An arginine stood beside a glutamate on one helix of the target, pyridoxal 5'-phosphate synthase, in a site that mixed charged side chains with small nonpolar ones across helices, strands and loops. The binder was a nanobody, numbered here sequentially along its chain. All structures and all gains or losses in binding were computed, and none was checked by experiment.

Target sequence: MARALPDFDPAAAPGTPGALLREWLEAALAAGVADPTAVVLSTVAPDGLPDARVLVLRGVDEEGAEWAFATDSGSPKGRHLAAVPGAAMTAYWPAQGRQIRVRGPVVTAPAERSRADFLGRSPAARIAALIGRQSEPMASPHEWTAEEENVRRTRGEDPRQVPPGHTVHLLRAATVEFWQGSADRRHRRLRYTRADDGWERTELWP

Starting nanobody, for which no reliable binding pose was found: EVQLVESGGGVVQPGGSLRLSCVASRIIFFFFNPAWYRQTPGNQRDWLATINIPGEASYADSVKGRFTVSRDNAKNTVYLQMNSLRPEDTALYYCRDDYRFYWGQGTLVTVSS

The two are predicted to dock like this:
Amino acid sequence: MARALPDFDPAAAPGTPGALLREWLEAALAAGVADPTAVVLSTVAPDGLPDARVLVLRGVDEEGAEWAFATDSGSPKGRHLAAVPGAAMTAYWPAQGRQIRVRGPVVTAPAERSRADFLGRSPAARIAALIGRQSEPMASPHEWTAEEENVRRTRGEDPRQVPPGHTVHLLRAATVEFWQGSADRRHRRLRYTRADDGWERTELWP
Amino acid sequence: EVQLVESGGGVVQPGGSLRLSCVASRIIFFFFNPAWYRQTPGNQRDWLATINIPGEASYADSVKGRFTVSRDNAKNTVYLQMNSLRPEDTALYYCRDDYRFYWGQGTLVTVSS
Repeated sequence: MARALPDFDPAAAPGTPGALLREWLEAALAAGVADPTAVVLSTVAPDGLPDARVLVLRGVDEEGAEWAFATDSGSPKGRHLAAVPGAAMTAYWPAQGRQIRVRGPVVTAPAERSRADFLGRSPAARIAALIGRQSEPMASPHEWTAEEENVRRTRGEDPRQVPPGHTVHLLRAATVEFWQGSADRRHRRLRYTRADDGWERTELWP
Repeated sequence: EVQLVESGGGVVQPGGSLRLSCVASRIIFFFFNPAWYRQTPGNQRDWLATINIPGEASYADSVKGRFTVSRDNAKNTVYLQMNSLRPEDTALYYCRDDYRFYWGQGTLVTVSS
């Protein structure tokens, strides 16, 4: 059963997208929204076609200018970003009737940040990534067990091991858009556009 | 800029316990991904523990089983509960925002008889 949708007044919105994101995340937490940092990341493949997958948003600065996510640089999305360094992100919270869209160029974060991101992950996620065979064909489930045992043994010798391809990227937001659904179909849309001295805010037709 | 303030350090006997706190400000709370580090005389800052937003914790082998990291999202605070302390745990303990590379000023823990 859907809850009543939150209200949103673009005229009262804060001057930066980061401040508005903070408000929406606080509301999402209070409402029990599942996985509010799950986003679809869209990249451009070498053939010019878009590609997309869900991943976890790893961080956003206070202003909302830099939106962080991680890849394995050898993965398809890592190769896409190396070739065409731009991306889009979409978050959608159905129970809230809320969507956030971010678009801009992508840069690589300093290596220390990539290392820190990996080491902050769950033990199981770290072990799986350290096997290092993501997206390769697997001949049998037995290969997984053997590789996992090897990684667990090696990790005991170097517990802070990080795969060299683990990379944190920063999407430098050119635009950030907030969308609020409404039962009367008067959906409210607010776009922040990066400017030299801050952000320009524009309410858009639904 | 993110601001991190550690507290709770002090002098304790071997086998004792301390609880360190790190309060963060000026950060979008959902993206605070704290880690605890310590530094002994020399210049090496060793990672100890990290806790993510869902509350999943990871530990260095040297402290696993003795130290527990937790977070209180409402207070924007992360804790390090240190039990069964040993003289080799004597160090300056730091909280760090690992995504934005901000360090706190540190809090001193001394374990001596």

The first design, R26Y+F30G+S58D, ranked lower than the start. It replaced a charge and an aromatic ring in CDR1 and added an acid to CDR2. Its placement on the target was also uncertain, so contacts could not explain the loss.

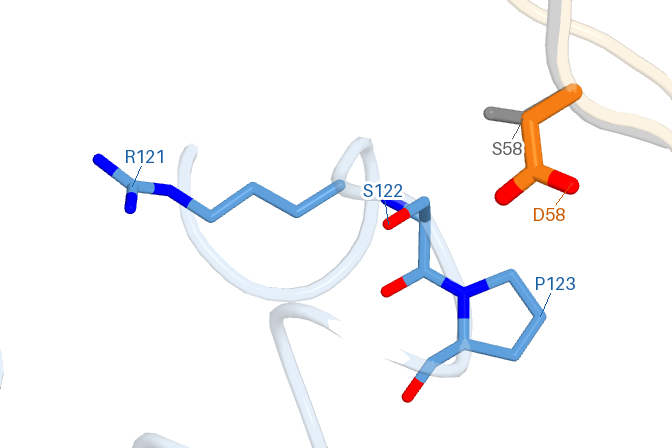
S58D near target R121, S122 and P123, with the old binder laid onto the new pose, the old side chain gray, the new one orange and target residues blue. Each close-up shows one of several predicted models, with close polar atoms joined by dashes; some don't hold up in repeat predictions, and the text doesn't count them.

T50A+R100L left predicted affinity about level. Removing a hydroxyl from CDR2 and a positive charge from CDR3 produced no well-defined complex, and the start remained the running best.

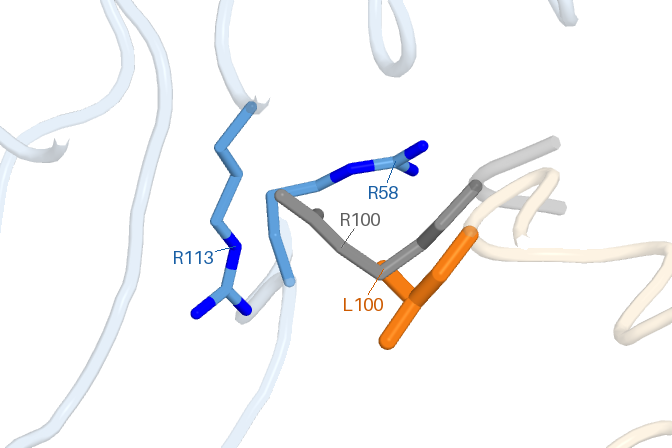
R100L near target R58 and R113, with the old binder laid onto the new pose.

With F30E+S58K, computed binding went down. Charges replaced a CDR1 ring and a small CDR2 side chain, but the pose was again too uncertain to interpret.

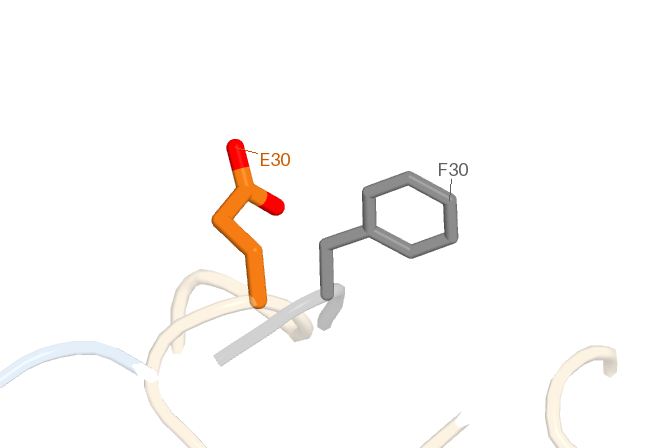
F30E, with the old binder laid onto the new pose and no target residue close enough to draw.

F30D+R96K also gave a predicted loss. It put an acid in CDR1 and exchanged one base for another in CDR3, and the binding geometry stayed unresolved.

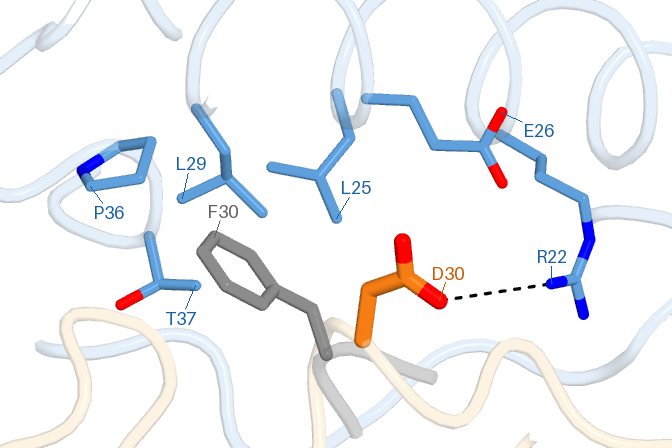
F30D with target R22, L25, E26, L29, P36 and T37.

Y99F+R100W was predicted to strengthen binding and became the running best. These CDR3 mutations gave the first credible pose. Binder F99 lay against target R58, A68, R113, D117 and V168, and its backbone hydrogen-bonded to R113. Binder W100 covered target G59, V60, D61 and R113. Uncharged rings plausibly suited this strand surface better than a hydroxyl and a positive charge near the target's arginines, although neither mutation was tested alone.

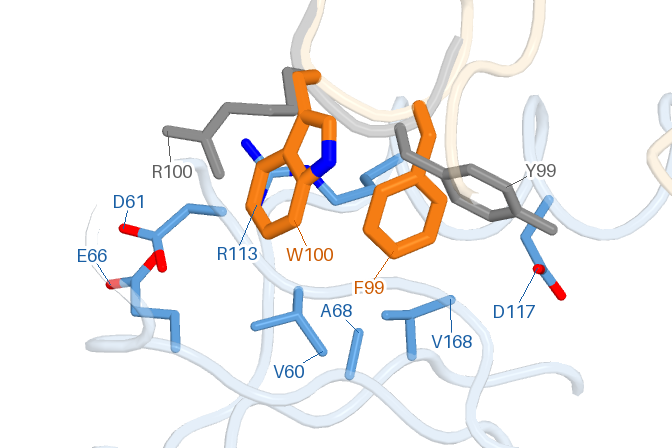
Y99F+R100W with target V60, D61, E66, A68, R113, D117 and V168.

Predicted affinity rose with R26D+I53S+E56D, which was carried forward. In CDR2, binder D56 kept the glutamate's contact with target S122 and added P123. In CDR1, D26 only grazed target E62, which the arginine had rested against, and position 53 made no lasting contact before or after. Elsewhere, binder V2 met target E62, binder N52 hydrogen-bonded to the backbone of target G120, and binder R96 formed a salt bridge with target E112. The gain may have come partly from these indirect changes.

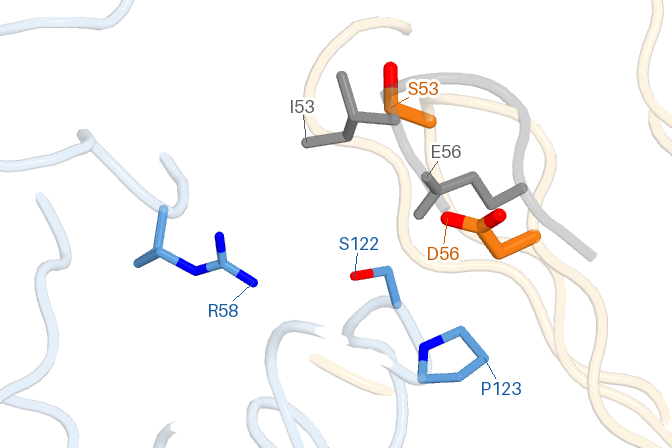
E56D and I53S with target R58, S122 and P123.

D56N+D98P caused a large predicted loss. Binder N56 let go of target S122 and P123, while P98 in CDR3 merely brushed target A116, D117 and G120. The pose shifted, creating some new contacts but breaking the hydrogen bond from binder N52 and separating binder W47 from target R160. Proline restricts the backbone and may have distorted CDR3, though the lost charge at 56 could also have mattered.

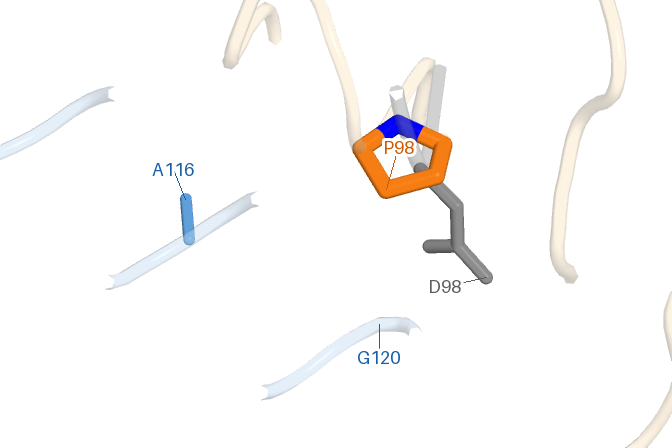
D98P near target A116 and G120, with the old binder laid onto the new pose.

F99Y+F101W ranked lower than the running best. Binder Y99 gained hydrogen bonds to target R58 and D117 but no longer rested on V168 or R113, although its backbone bond to R113 survived. The larger ring at binder 101 kept target R113 and lost E112, and binder V2 and I28 each lost a contact. The added hydrogen bonds apparently did not repay the poorer nonpolar fit.

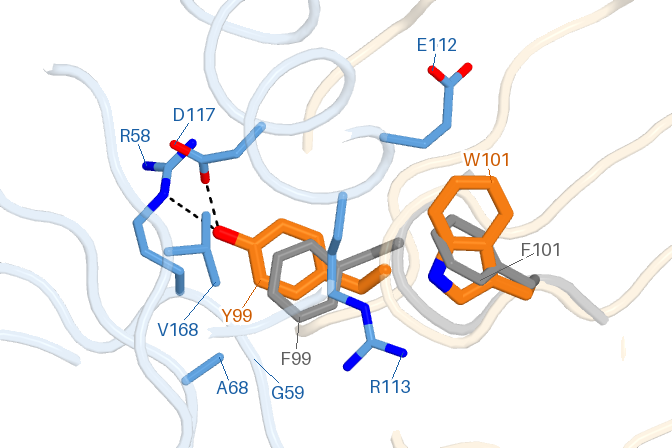
F99Y+F101W with target R58, G59, A68, E112, R113, D117 and V168.

F30R+S58N+D98L produced a predicted gain and became the running best. Binder L98 settled onto target A116, a small nonpolar surface that the aspartate had scarcely reached. Binder N58 hydrogen-bonded to the backbone of target L119, replacing the serine's faint contacts. Binder R30 retained only target L29 from the phenylalanine's patch of L25, L29 and T37, but neighboring F31 picked up L29 and P36.

The pose also shifted, bringing framework W47 onto target L119. Binder F99 now lay on target T37, L57, R58 and G59 and paired its backbone with that of V60, while binder F101 covered target G59, V60, D61, A68 and L170. This reseating of CDR3 may have mattered as much as any one new side chain.

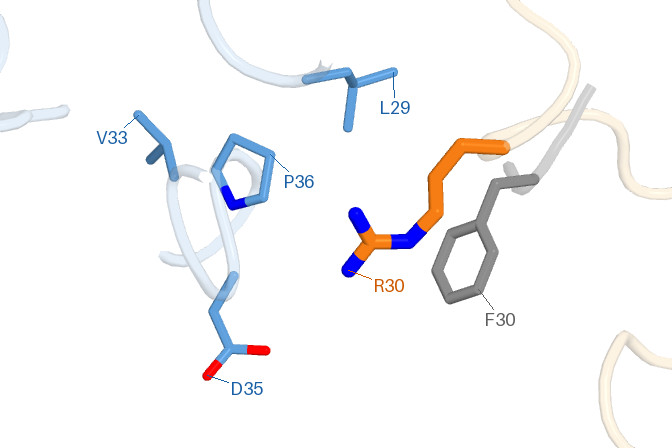
F30R near target L29, V33, D35 and P36, with the old binder laid onto the new pose.

Computed binding went down sharply with F99Y+F101I, and no dependable pose remained. Both CDR3 rings had been seated on the target's strands. A hydroxyl at 99 or a branched, nonaromatic side chain at 101 may have disrupted that fit, but the two effects could not be separated.

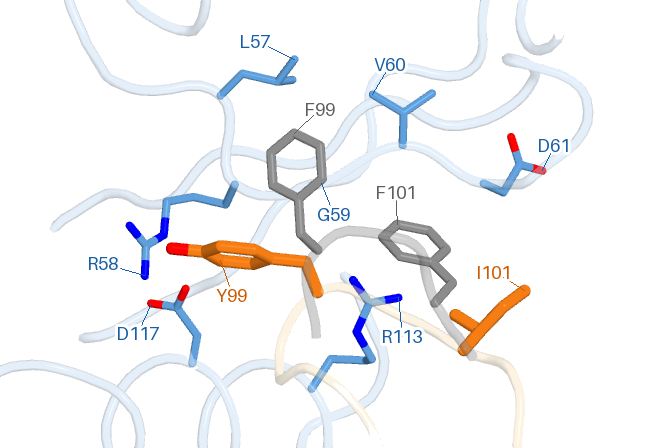
F99Y+F101I laid onto the earlier design's pose, with target L57, R58, G59, V60, D61, R113 and D117.

Y59D+R96E+F101L was predicted to weaken binding greatly. In CDR2, binder D59 gained a salt bridge and a backbone hydrogen bond with target R160, where the tyrosine had made no stable contact. However, the charge reversal at binder 96 removed the salt bridge to target E112, and binder L101 reached only target V60 and D61. Binder T50 also lost its hydrogen bond to the backbone of target L119, and binder W100 left target L25. These losses seemed to outweigh the new ion pair.

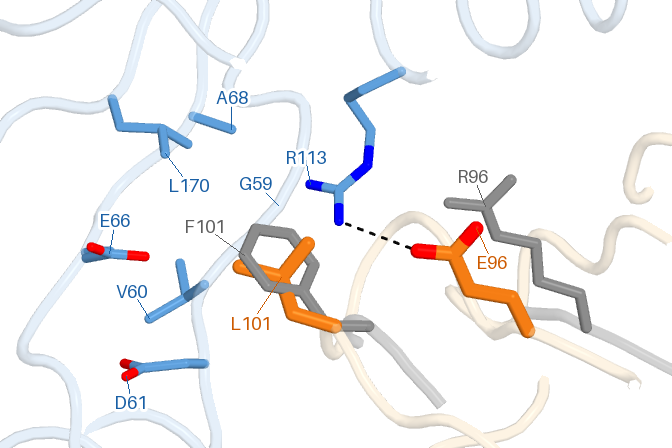
F101L and R96E with target G59, V60, D61, E66, A68, R113 and L170.

R30F+N33L+R96K ranked far lower. The nanobody adopted a different pose, in which its F30 lay on target D61 and its L33, previously an asparagine at the fringe of target R58, took over target L29. Binder K96 kept the positive charge but not the salt bridge. With the whole interface rearranged, no single cause could be identified.

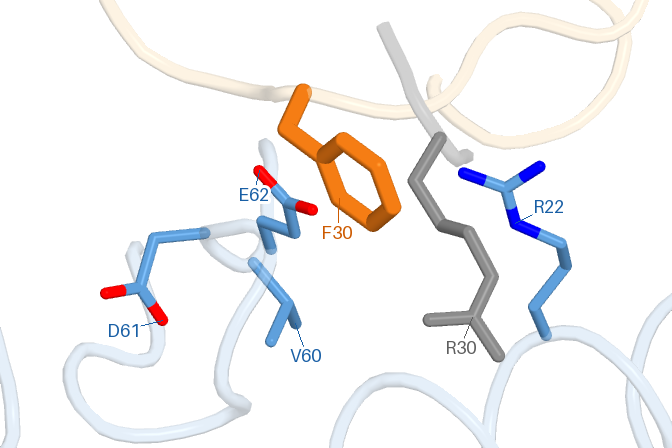
R30F near target R22, V60, D61 and E62, with the old binder laid onto the new pose.

Predicted affinity fell with N58S+L98V+F101Q. Binder S58 traded the bond to the target L119 backbone for hydrogen bonds to R126 and D158, and binder V98 still touched target A116. The polar Q101 left the strand patch for target R113, and binder T50 lost its hold on target L119 and G120. Uncovering the strands was a likely contributor.

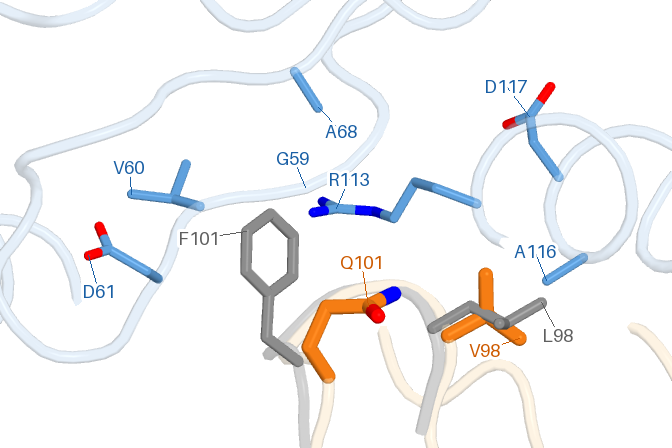
F101Q and L98V with target G59, V60, D61, A68, R113, A116 and D117.

T50Y+D56Y+F101A brought a large predicted loss, and the complex could no longer be placed reliably. Binder T50 had fitted against target L119 and G120, and binder D56 against target P123. Tyrosines may have been too bulky there, while alanine at 101 could hardly cover the surface that the ring had occupied.

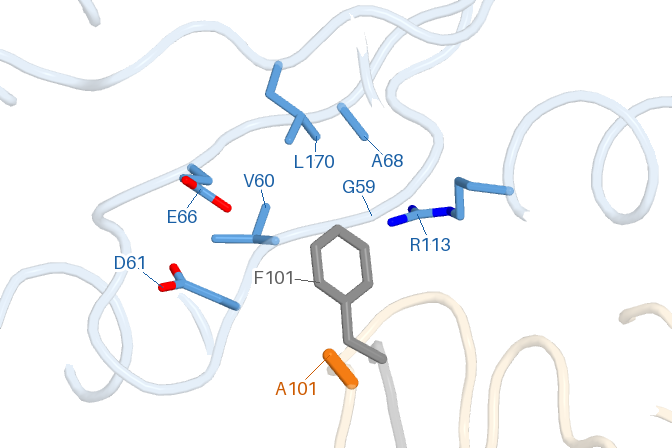
F101A with target G59, V60, D61, E66, A68, R113 and L170.

For I28E+N52T, computed binding dropped steeply. In CDR1, binder I28 had nestled against target R22, L25, E26 and L29, a helix face where an acid would probably sit poorly. In the different pose that resulted, binder E28 formed a salt bridge with target R113, and binder 52 moved from the edge of target G120 and S122 to R22.

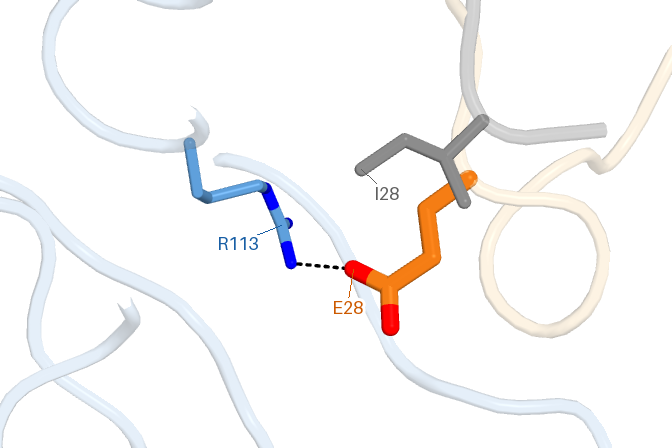
I28E near target R113, with the old binder laid onto the new pose.

R96L+Y102H ranked lower. Leucine at binder 96 removed a possible repulsion from target R113, but it also gave up the salt bridge to E112 and only skimmed A116. Binder H102 lost the tyrosine's contact with target E62. Binder V2 and W100 gained contacts, whereas binder D56, N58 and F99 lost some, suggesting that the interface had loosened well beyond the mutations.

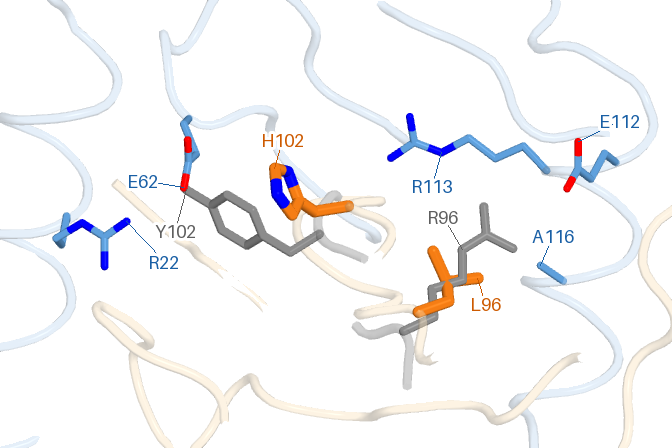
R96L+Y102H with target R22, E62, E112, R113 and A116.

D26R+S53R gave a predicted gain and became the running best. Neither position, in CDR1 and CDR2 respectively, held a persistent target contact before or after. Framework Y37 came to rest on target E112, while binder T50 lost its hydrogen bond to the target L119 backbone. The contacts did not clearly explain the gain, although a longer-range effect of the added positive charge was possible.

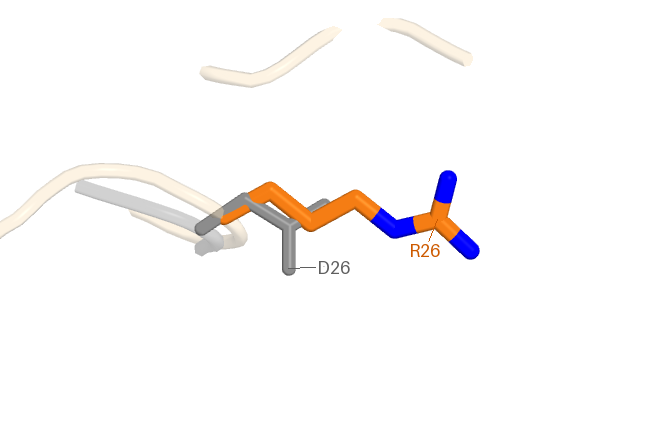
D26R, with no target residue close enough to draw.

That design was the best overall, ranking far above the start and forming a confidently predicted interface. It carried F30R+I53R+E56D+S58N+D98L+Y99F+R100W, with position 26 restored to arginine.

Final nanobody: EVQLVESGGGVVQPGGSLRLSCVASRIIFRFFNPAWYRQTPGNQRDWLATINRPGDANYADSVKGRFTVSRDNAKNTVYLQMNSLRPEDTALYYCRDLFWFYWGQGTLVTVSS

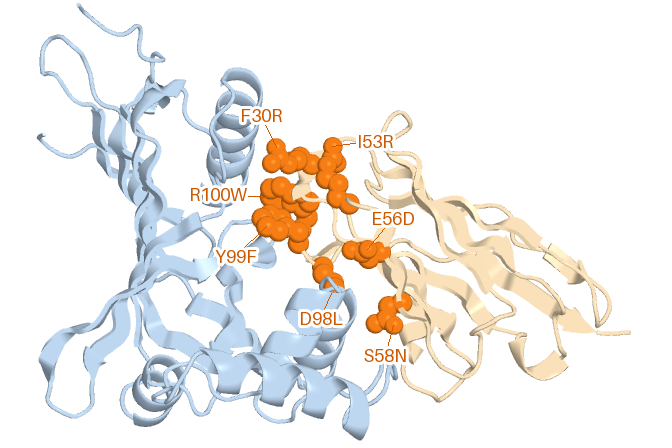
The whole final complex, with the target pale blue, the binder pale orange and side chains that differ from the start as orange spheres.

The predictions favored an aromatic CDR3 laid across the target's strands. Binder F99 paired its backbone with target V60, and binder F101 covered target G59, V60, D61, A68 and L170. Beside them, binder L98 rested on target R113 and A116, and binder Y102 on target E62. The target helix bearing R22, L25 and L29 favored hydrophobic partners, supplied by binder I28, F31 and W100.

Polar contacts flanked this core. Target E112 took a salt bridge from binder R96 and a hydrogen bond from binder Y37, and target R160 paired with the binder's framework D61. Around target L119 to P123, the predictions favored compact side chains at binder 50, 56 and 58, with binder N58 bonding to the target backbone and binder W47 covering L119.

The predictions disfavored every replacement tried for binder F101 or R96, as well as a return to tyrosine at 99, proline at 98, an acid at 28 or 30, and tyrosines at 50 and 56. Because each of these came with other mutations, the preferences were inferred from combinations. New salt bridges and hydrogen bonds did not raise predicted affinity in designs that also gave up the nonpolar fit of the core.